# Designing a minibinder against shikimate kinase

The target was shikimate kinase from Pseudomonadota.

Target sequence: MGSGKTTVGRKLAGLLGREFIDIDGELIRRTGVTISHIFEVEGEEGFRDRESRLLGEICQDGQAVVSTGGGIVIRPENRALMRESGQVVYLDIPLDALWLRLRNCRNRPLLQVEDPKARMEEIKLEREPLYREAADFRVSVSSDSANRTARRIQACLAGRPAAAQ

Starting binder: SIMTIDELIAELLARALRGDDITFIPPEVEDLEEEVDVVAIYADSPEQRRLTAYGRDDDGRVVPVVTVERLRPPRR

Backbone model:
């Protein structure tokens, strides 16, 4: 997805003293082009082939924390390999918390689309059952906490002081 | 202590993980940099299958913020 967007994984790698690998970043590094360019030239299937090959290489060498591409779970071979090679984390984060991110990231033009919530909802609906099937861990963030934070920022953006802060 | 949500998630995952296995994390969201005043982290079950971090909400109440739950037994 976006470069540098796996802050949880990077922080976890630091805490564990492990390498951090971003699969999408590594694909960009190896090919010299963006993910969008790979899709344009080779189609989604070509991208998925590259993704699966890289996953296989990573799983042979591993003690890394790996940020996967969002679609890595689509292929059953990838799900099986990840479960055999390591531990799979499902980040079950409420969509309203995701919306908070988009309003705070004004210097990220690709995330300033008119309906980013609907786009993320579609992705979550497609892939959530696959991650639930494969996951060894589920992380949940309180919806009350996420909702309160989102409303505080909405109030701030609407010109009201954020909770007298 | 004050932590961002992504720091808190990473901290709980580090406590829950064992061994030298590769850990796979999807790029679900942008950075979760909202700050929370974390007041407690402890296991909610005797088998340490669930870790919950508690923090203060805007009203000063102590509420659960992040939970990490192990869904499968550890591999042997």
């Amino acid at each position: 997805m976006g470069s540098g967007k796996t802050t949880v994984g990077r922080k976890l790698a630091g805490l564990l003293g492990r390498e951090f690998i971003d699969i999408d970043g590594e694909l960009i590094r190896r090919t010299g082009v963006t993910i969008s360019h790979i899709f344009e030239v080779e189609g989604e299937e070509g991208f998925r082939d590259r993704e699966s090959r890289l996953l296989g290489e990573i799983c042979q060498d591993g003690q890394a924390v790996v940020s996967t591409g969002g679609g890595i779970v689509i292929r059953p071979e990838n799900r099986a390999l990840m479960r055999e090679s390591g531990q799979v984390v499902y980040l079950d984060i409420p969509l309203d918390a995701l919306w908070l991110r988009l309003r705070n990231c004004r210097n990220r033009p690709l995330l300033q689309v008119e309906d980013p919530k609907a786009r993320m909802e579609e992705i979550k609906l497609e892939r959530e059952p696959l991650y639930r099937e494969a996951a060894d861990f589920r992380v949940s963030v309180s919806s009350d906490s996420a909702n309160r934070t989102a409303r505080r920022i909405q109030a701030c953006l609407a010109g009201r002081p954020a909770a007298a802060q | 202590s004050i932590m961002t949500i992504d720091e808190l998630i990473a901290e709980l995952l580090a406590r829950a993980l064992r061994g030298d296995d590769i850990t796979f994390i999807p790029p679900e969201v942008e950075d979760l940099e909202e700050e929370v005043d974390v007041v407690a982290i402890y296991a909610d079950s005797p088998e340490q299958r669930r870790l919950t971090a508690y923090g203060r909400d805007d009203d000063g109440r102590v509420v659960p913020v992040v939970t990490v739950e192990r869904l499968r037994p550890p591999r042997r």

All structures and outcomes here came from computational prediction, not measurement, and real binding may differ.

## 1. L17H/P64T

The short version for L17H/P64T: far worse predicted binding. Binder L17, just past the helix, had packed against target L12, Q87 and F137, while the backbone of binder P64 hydrogen-bonded to target S142. The mutant could not be placed reliably. Polar histidine may have suited that greasy patch poorly, but neither mutation was tested alone.

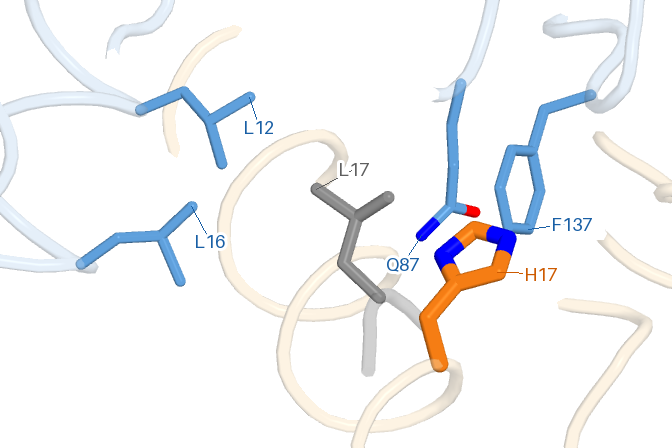
L17H laid onto the earlier pose, with the old side chain gray, the new one orange, and target L12, L16, Q87 and F137 blue. Dashes in these pictures mark polar contacts in a single prediction; a bond that most other predictions lack is treated as absent in the text.

## 2. L13K

Flagging L13K: predicted to be far looser than the current lead, which was still the starting design. From the binder's helix, L13 had rested against target L12, V89 and V139. With lysine, no trustworthy binding arrangement emerged, presumably because burying a charge among hydrophobic side chains is costly.

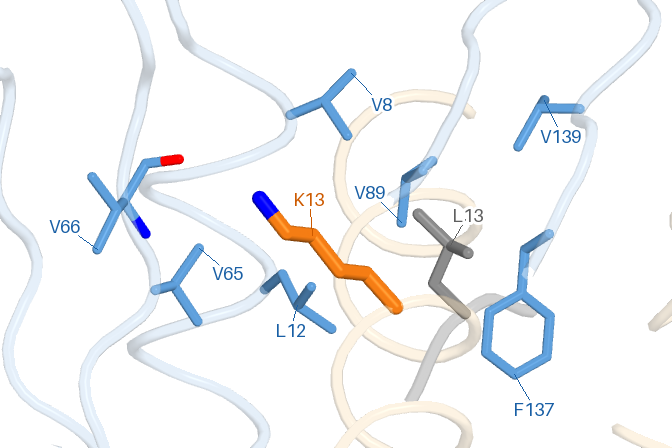
L13K laid onto the earlier pose, near target L12, V89 and V139.

## 3. L32E

As long as L32E was included, the binder was predicted to fall far short of the current lead. In a binder loop, L32 had packed against target I93 and R101. Glutamate formed a salt bridge with R101 but gave up the packing, and the binder shifted. The exposed charge pair apparently could not replace the hydrophobic contact.

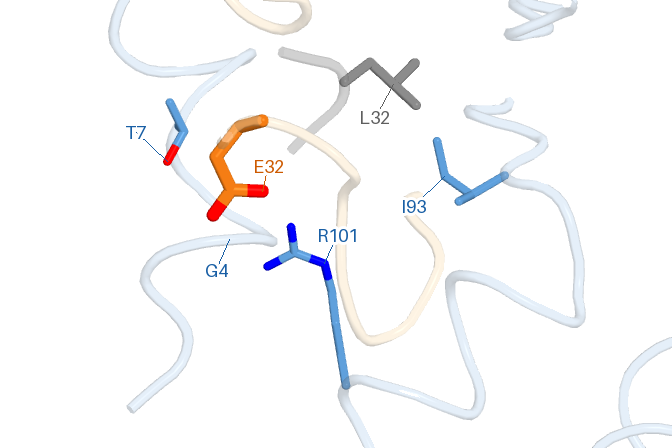
L32E with target I93 and R101.

## 4. L71F

Following L71F, the target was expected to be bound far worse than by the current lead. Binder L71, just beyond the last strand, had lain against target A135, D136, F137 and R138. Phenylalanine kept the backbone hydrogen bond to D136 but lost F137, and neighboring binder R72 stopped packing on target R83. The ring may have fitted awkwardly, though these small changes hardly explained so large a drop.

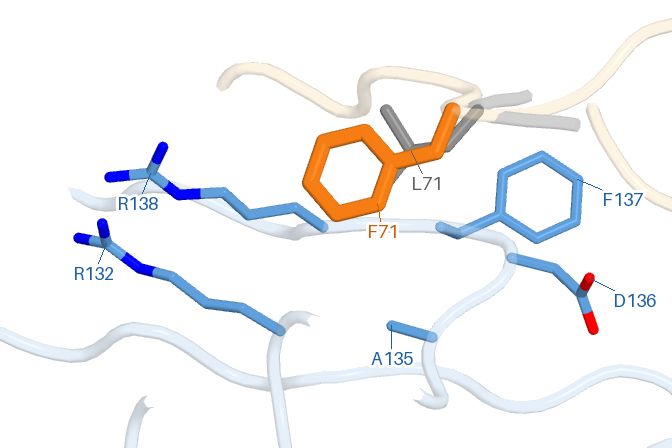
L71F with target A135, D136, F137 and R138.

## 5. F24L

Carrying F24L, the binder was predicted to bind like the current lead. On the binder's second strand, F24 had nestled among target L55, C59, V66, T68, M82 and V88, its backbone paired with Q87 and V89. Leucine only grazed target V66 and V89, so the contacts did not explain the tolerance, although staying hydrophobic may have helped. The mutation was not kept.

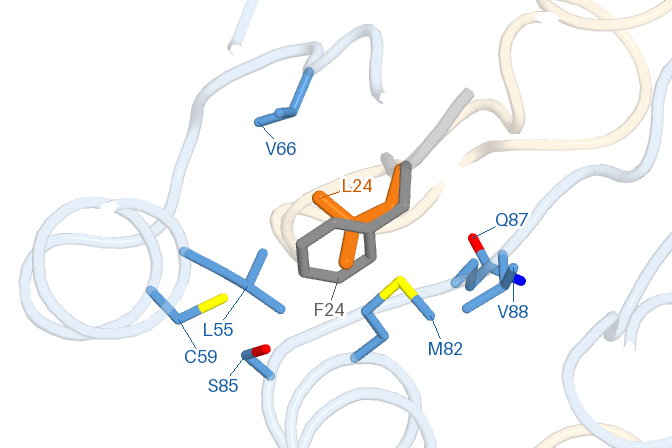
F24L with target L55, C59, V66, M82 and V88.

## 6. F24T/R75D

The short version for F24T/R75D: predicted to bind much more weakly. Small, polar threonine lost the pocket that F24 had filled. In the binder's tail, R75 had hydrogen-bonded to the backbone of target R83 and G86, and an aspartate side chain cannot normally donate such bonds. Neither new residue held a lasting contact and the binder moved, so either mutation could have been responsible.

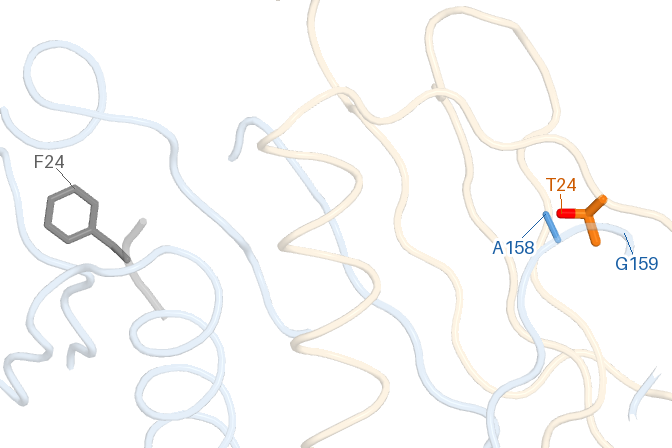
F24T, with the old binder laid onto the new pose, near target A158 and G159.

## 7. R18N/I22S

Flagging R18N/I22S: modelled as much looser than the current lead. Binder R18 had made no stable contact, and asparagine merely brushed target L16. Binder I22, in the loop before the second strand, had packed on target C59 and G62 and bonded backbone to backbone with Q87. Serine kept none of this, the binder shifted, and its T23 unpaired from target A64 and V66. That made I22S the likelier culprit, though it was not isolated.

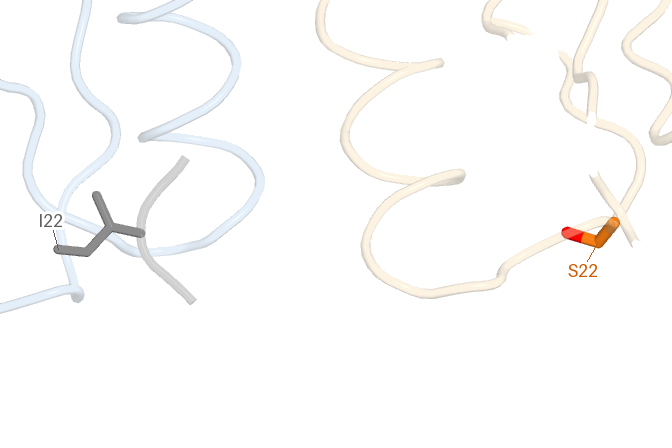
I22S, with the old binder laid onto the new pose and no target residue close enough to draw.

## 8. F24Y

As long as F24Y was included, the binder was expected to underperform the current lead badly. Tyrosine added only a hydroxyl, yet it made no consistent target contact and the binder was displaced. Since leucine had been tolerated, the pocket around target L55, V66 and M82 seemed to demand a nonpolar occupant more than an aromatic one.

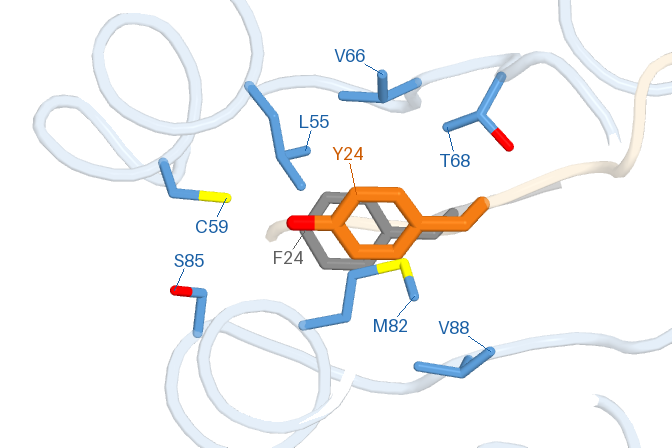
F24Y with target L55, C59, V66, M82 and V88.

## 9. I25M

Following I25M, the target was predicted to be bound worse than by the current lead. Binder I25 had packed on target V65, V89 and L91 while pairing its backbone with V66 and T68. Methionine made only glancing contacts, and binder P26, P27 and V29 each lost a packing partner. Isoleucine's branched shape favors strands and probably held this segment better than flexible methionine.

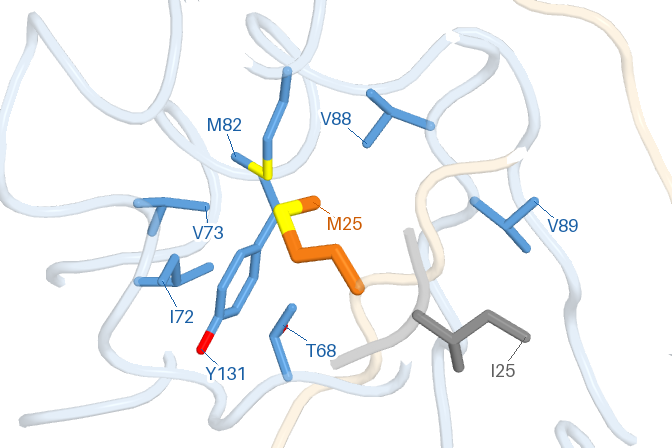
I25M with target T68, V88, V89 and Y131.

## 10. I22P

Carrying I22P, the binder was predicted to bind far better than the current lead. Proline gave up isoleucine's contact with target C59, kept G62 and the backbone bond to Q87, and added packing against Q63, S85 and G86. It may have fitted these target turns more snugly or steadied the entry to the binder's strand. This mutant became the current lead.

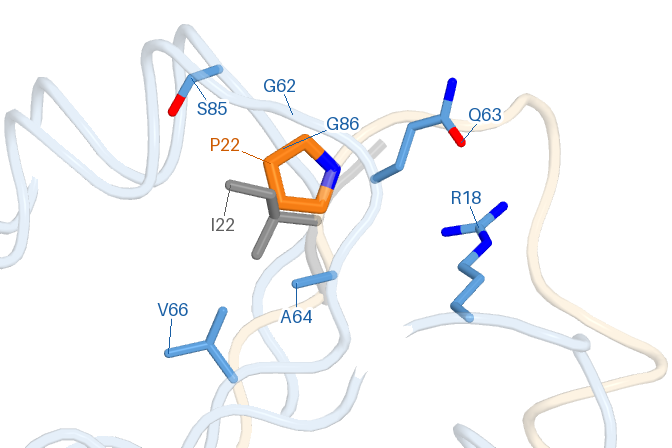
I22P with target G62, Q63, S85 and G86.

## 11. E69D

The short version for E69D: far worse predicted binding. In the current lead, E69 on the binder's last strand formed both a backbone hydrogen bond and a salt bridge with target R138. The shorter aspartate kept only the backbone bond. The lost bridge may have mattered, but aspartate is also a poor strand former, and the contacts could not separate those explanations.

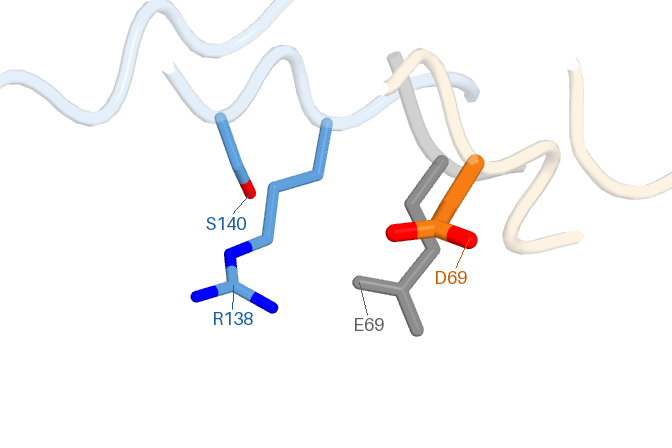
E69D with target R138 and S140.

## 12. P26A/D37E

Flagging P26A/D37E: predicted to be tighter than the current lead. Binder P26 had only skimmed target T68, V89, L91 and Y131. Alanine, which has the backbone NH that proline lacks, formed a backbone hydrogen bond with V89, extending the strand pairing. Binder position 37 made no lasting contact with either residue. P26A was thus the more plausible contributor, though untested alone. Both mutations joined I22P in the current lead.

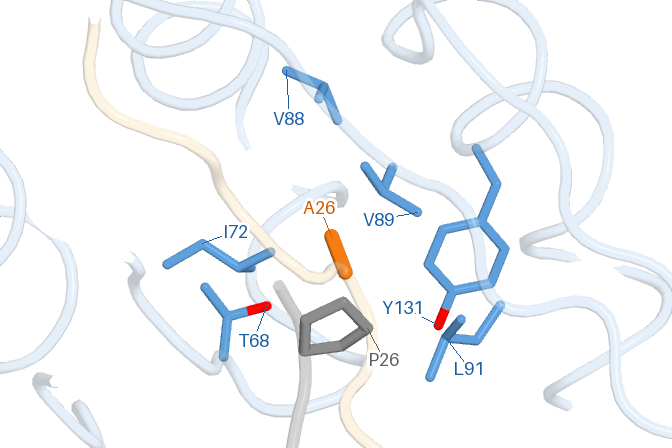
P26A with target T68, V89, L91 and Y131.

## 13. T23I

As long as T23I was included, the binder was expected to track the current lead closely. Isoleucine preserved this strand position's backbone bonds to target A64 and V66 and added packing against L12 and V65. That brought no clear benefit, perhaps because backbone pairing mattered most here or because a few polar contacts disappeared elsewhere. T23 stayed.

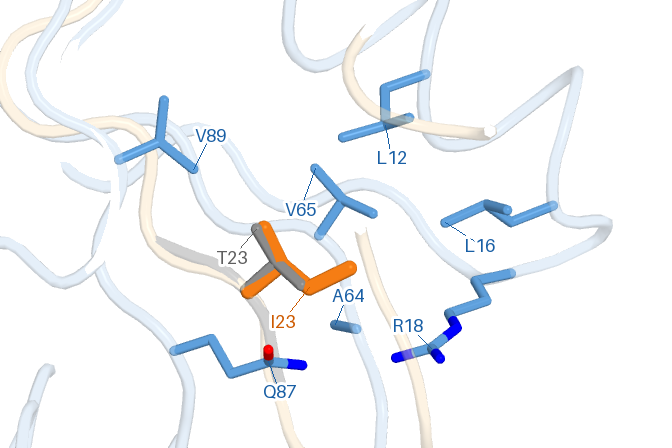
T23I with target L12, A64 and V65.

## 14. P22R

Following P22R, the target was predicted to be bound about as well as by the current lead. Arginine retained the backbone bond to target Q87. In place of proline's packing on G62 and S85, it lay against target I58, C59 and V66 and hydrogen-bonded to the backbone of I58, D61, G62 and S85. Proline's rigidity was apparently not the only way to satisfy this site, but P22 stayed.

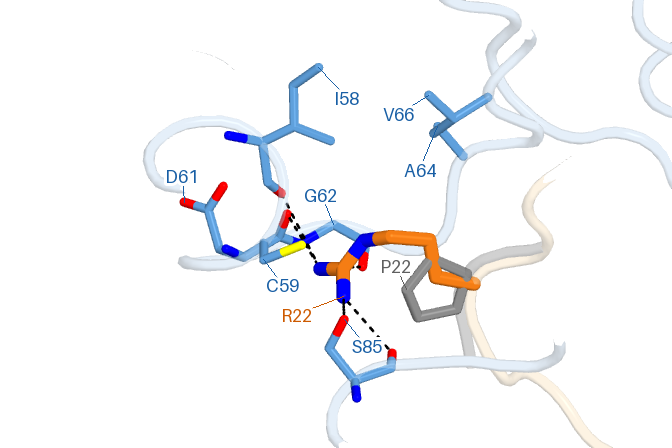
P22R with target I58, C59, D61, G62, V66 and S85.

## 15. D6L

Carrying D6L, the binder was predicted to bind much like the current lead. Early in the binder's helix, D6 had hydrogen-bonded to target T6, packed on V8 and K11, and formed a salt bridge with K11. Leucine simply packed against target T6, T7, V8 and K11, and binder E7 also lost its bridge to K11. Hydrophobic contact seemed a fair trade for these charge pairs, and D6 was retained.

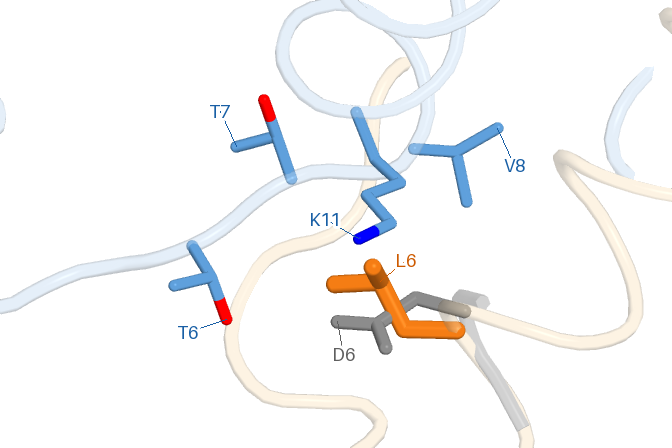
D6L with target T6, T7, V8 and K11.

## 16. D20L

The short version for D20L: no change expected in binding. In the loop after the binder's helix, D20 had formed a salt bridge with target R18 and packed on Q63. Leucine lost the bridge, kept the packing and gained a backbone hydrogen bond with Q63. The charge appeared dispensable, and the current lead stood.

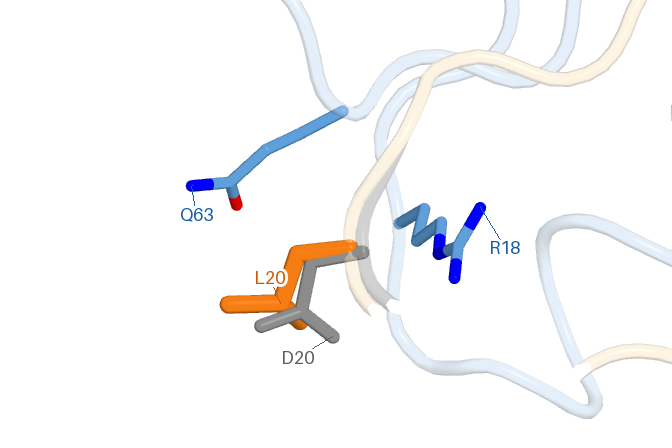
D20L with target R18 and Q63.

## 17. E7Q/E69I

Flagging E7Q/E69I: indistinguishable from the current lead in predicted binding. On the binder's helix, glutamine still packed against target K11 but lost the salt bridge. Binder position 69 kept its backbone bond to target R138, the only contact E69 still made in this lead. Tolerance of strand-friendly isoleucine suggested that aspartate's trouble had been conformation more than a missing bridge, although the background differed and E7Q came along too. Neither mutation was kept.

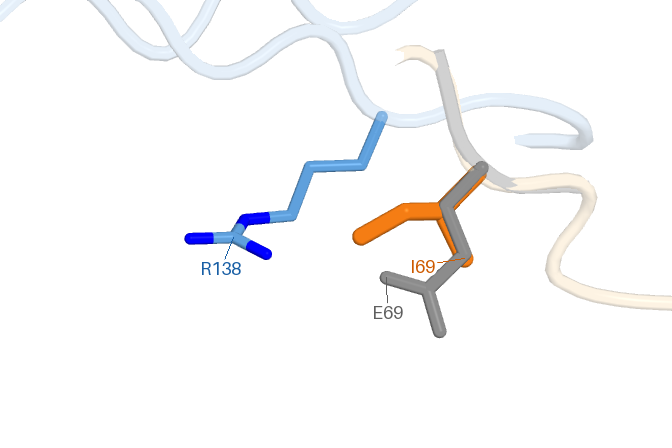
E69I with target R138.

## The final design and what the target wants

The best design was mutant 12, carrying I22P/P26A/D37E. It had a confidently modelled interface and was predicted to bind far better than the start.

Final binder: SIMTIDELIAELLARALRGDDPTFIAPEVEDLEEEVEVVAIYADSPEQRRLTAYGRDDDGRVVPVVTVERLRPPRR

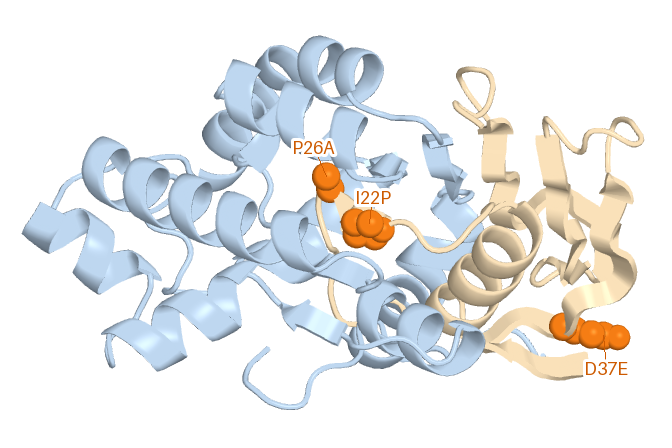
The final complex, with the target pale blue, the binder pale orange, and side chains that differ from the start as orange spheres.

The predictions favored a binder that paired backbone with the target's strands: positions 22 to 26 along target A64 to T68 and Q87 to V89, and positions 65 to 71 along target D136 to S142. Within these binder segments they favored isoleucine over methionine at 25, glutamate or isoleucine over aspartate at 69, and probably a free backbone NH at 26. Position 22 did best with proline or arginine, both of which engaged target G62 and S85.

Nonpolar binder side chains appeared to carry the rest: leucine at 13, and probably 17, against the patch around target L12, phenylalanine or leucine at 24, and leucine at 32 and 71. The salt bridges from binder positions 6, 7 and 20 looked negotiable. The things to avoid, by these predictions, were a charge at 13 or 32, a hydroxyl at 24, phenylalanine at 71, and possibly serine at 22.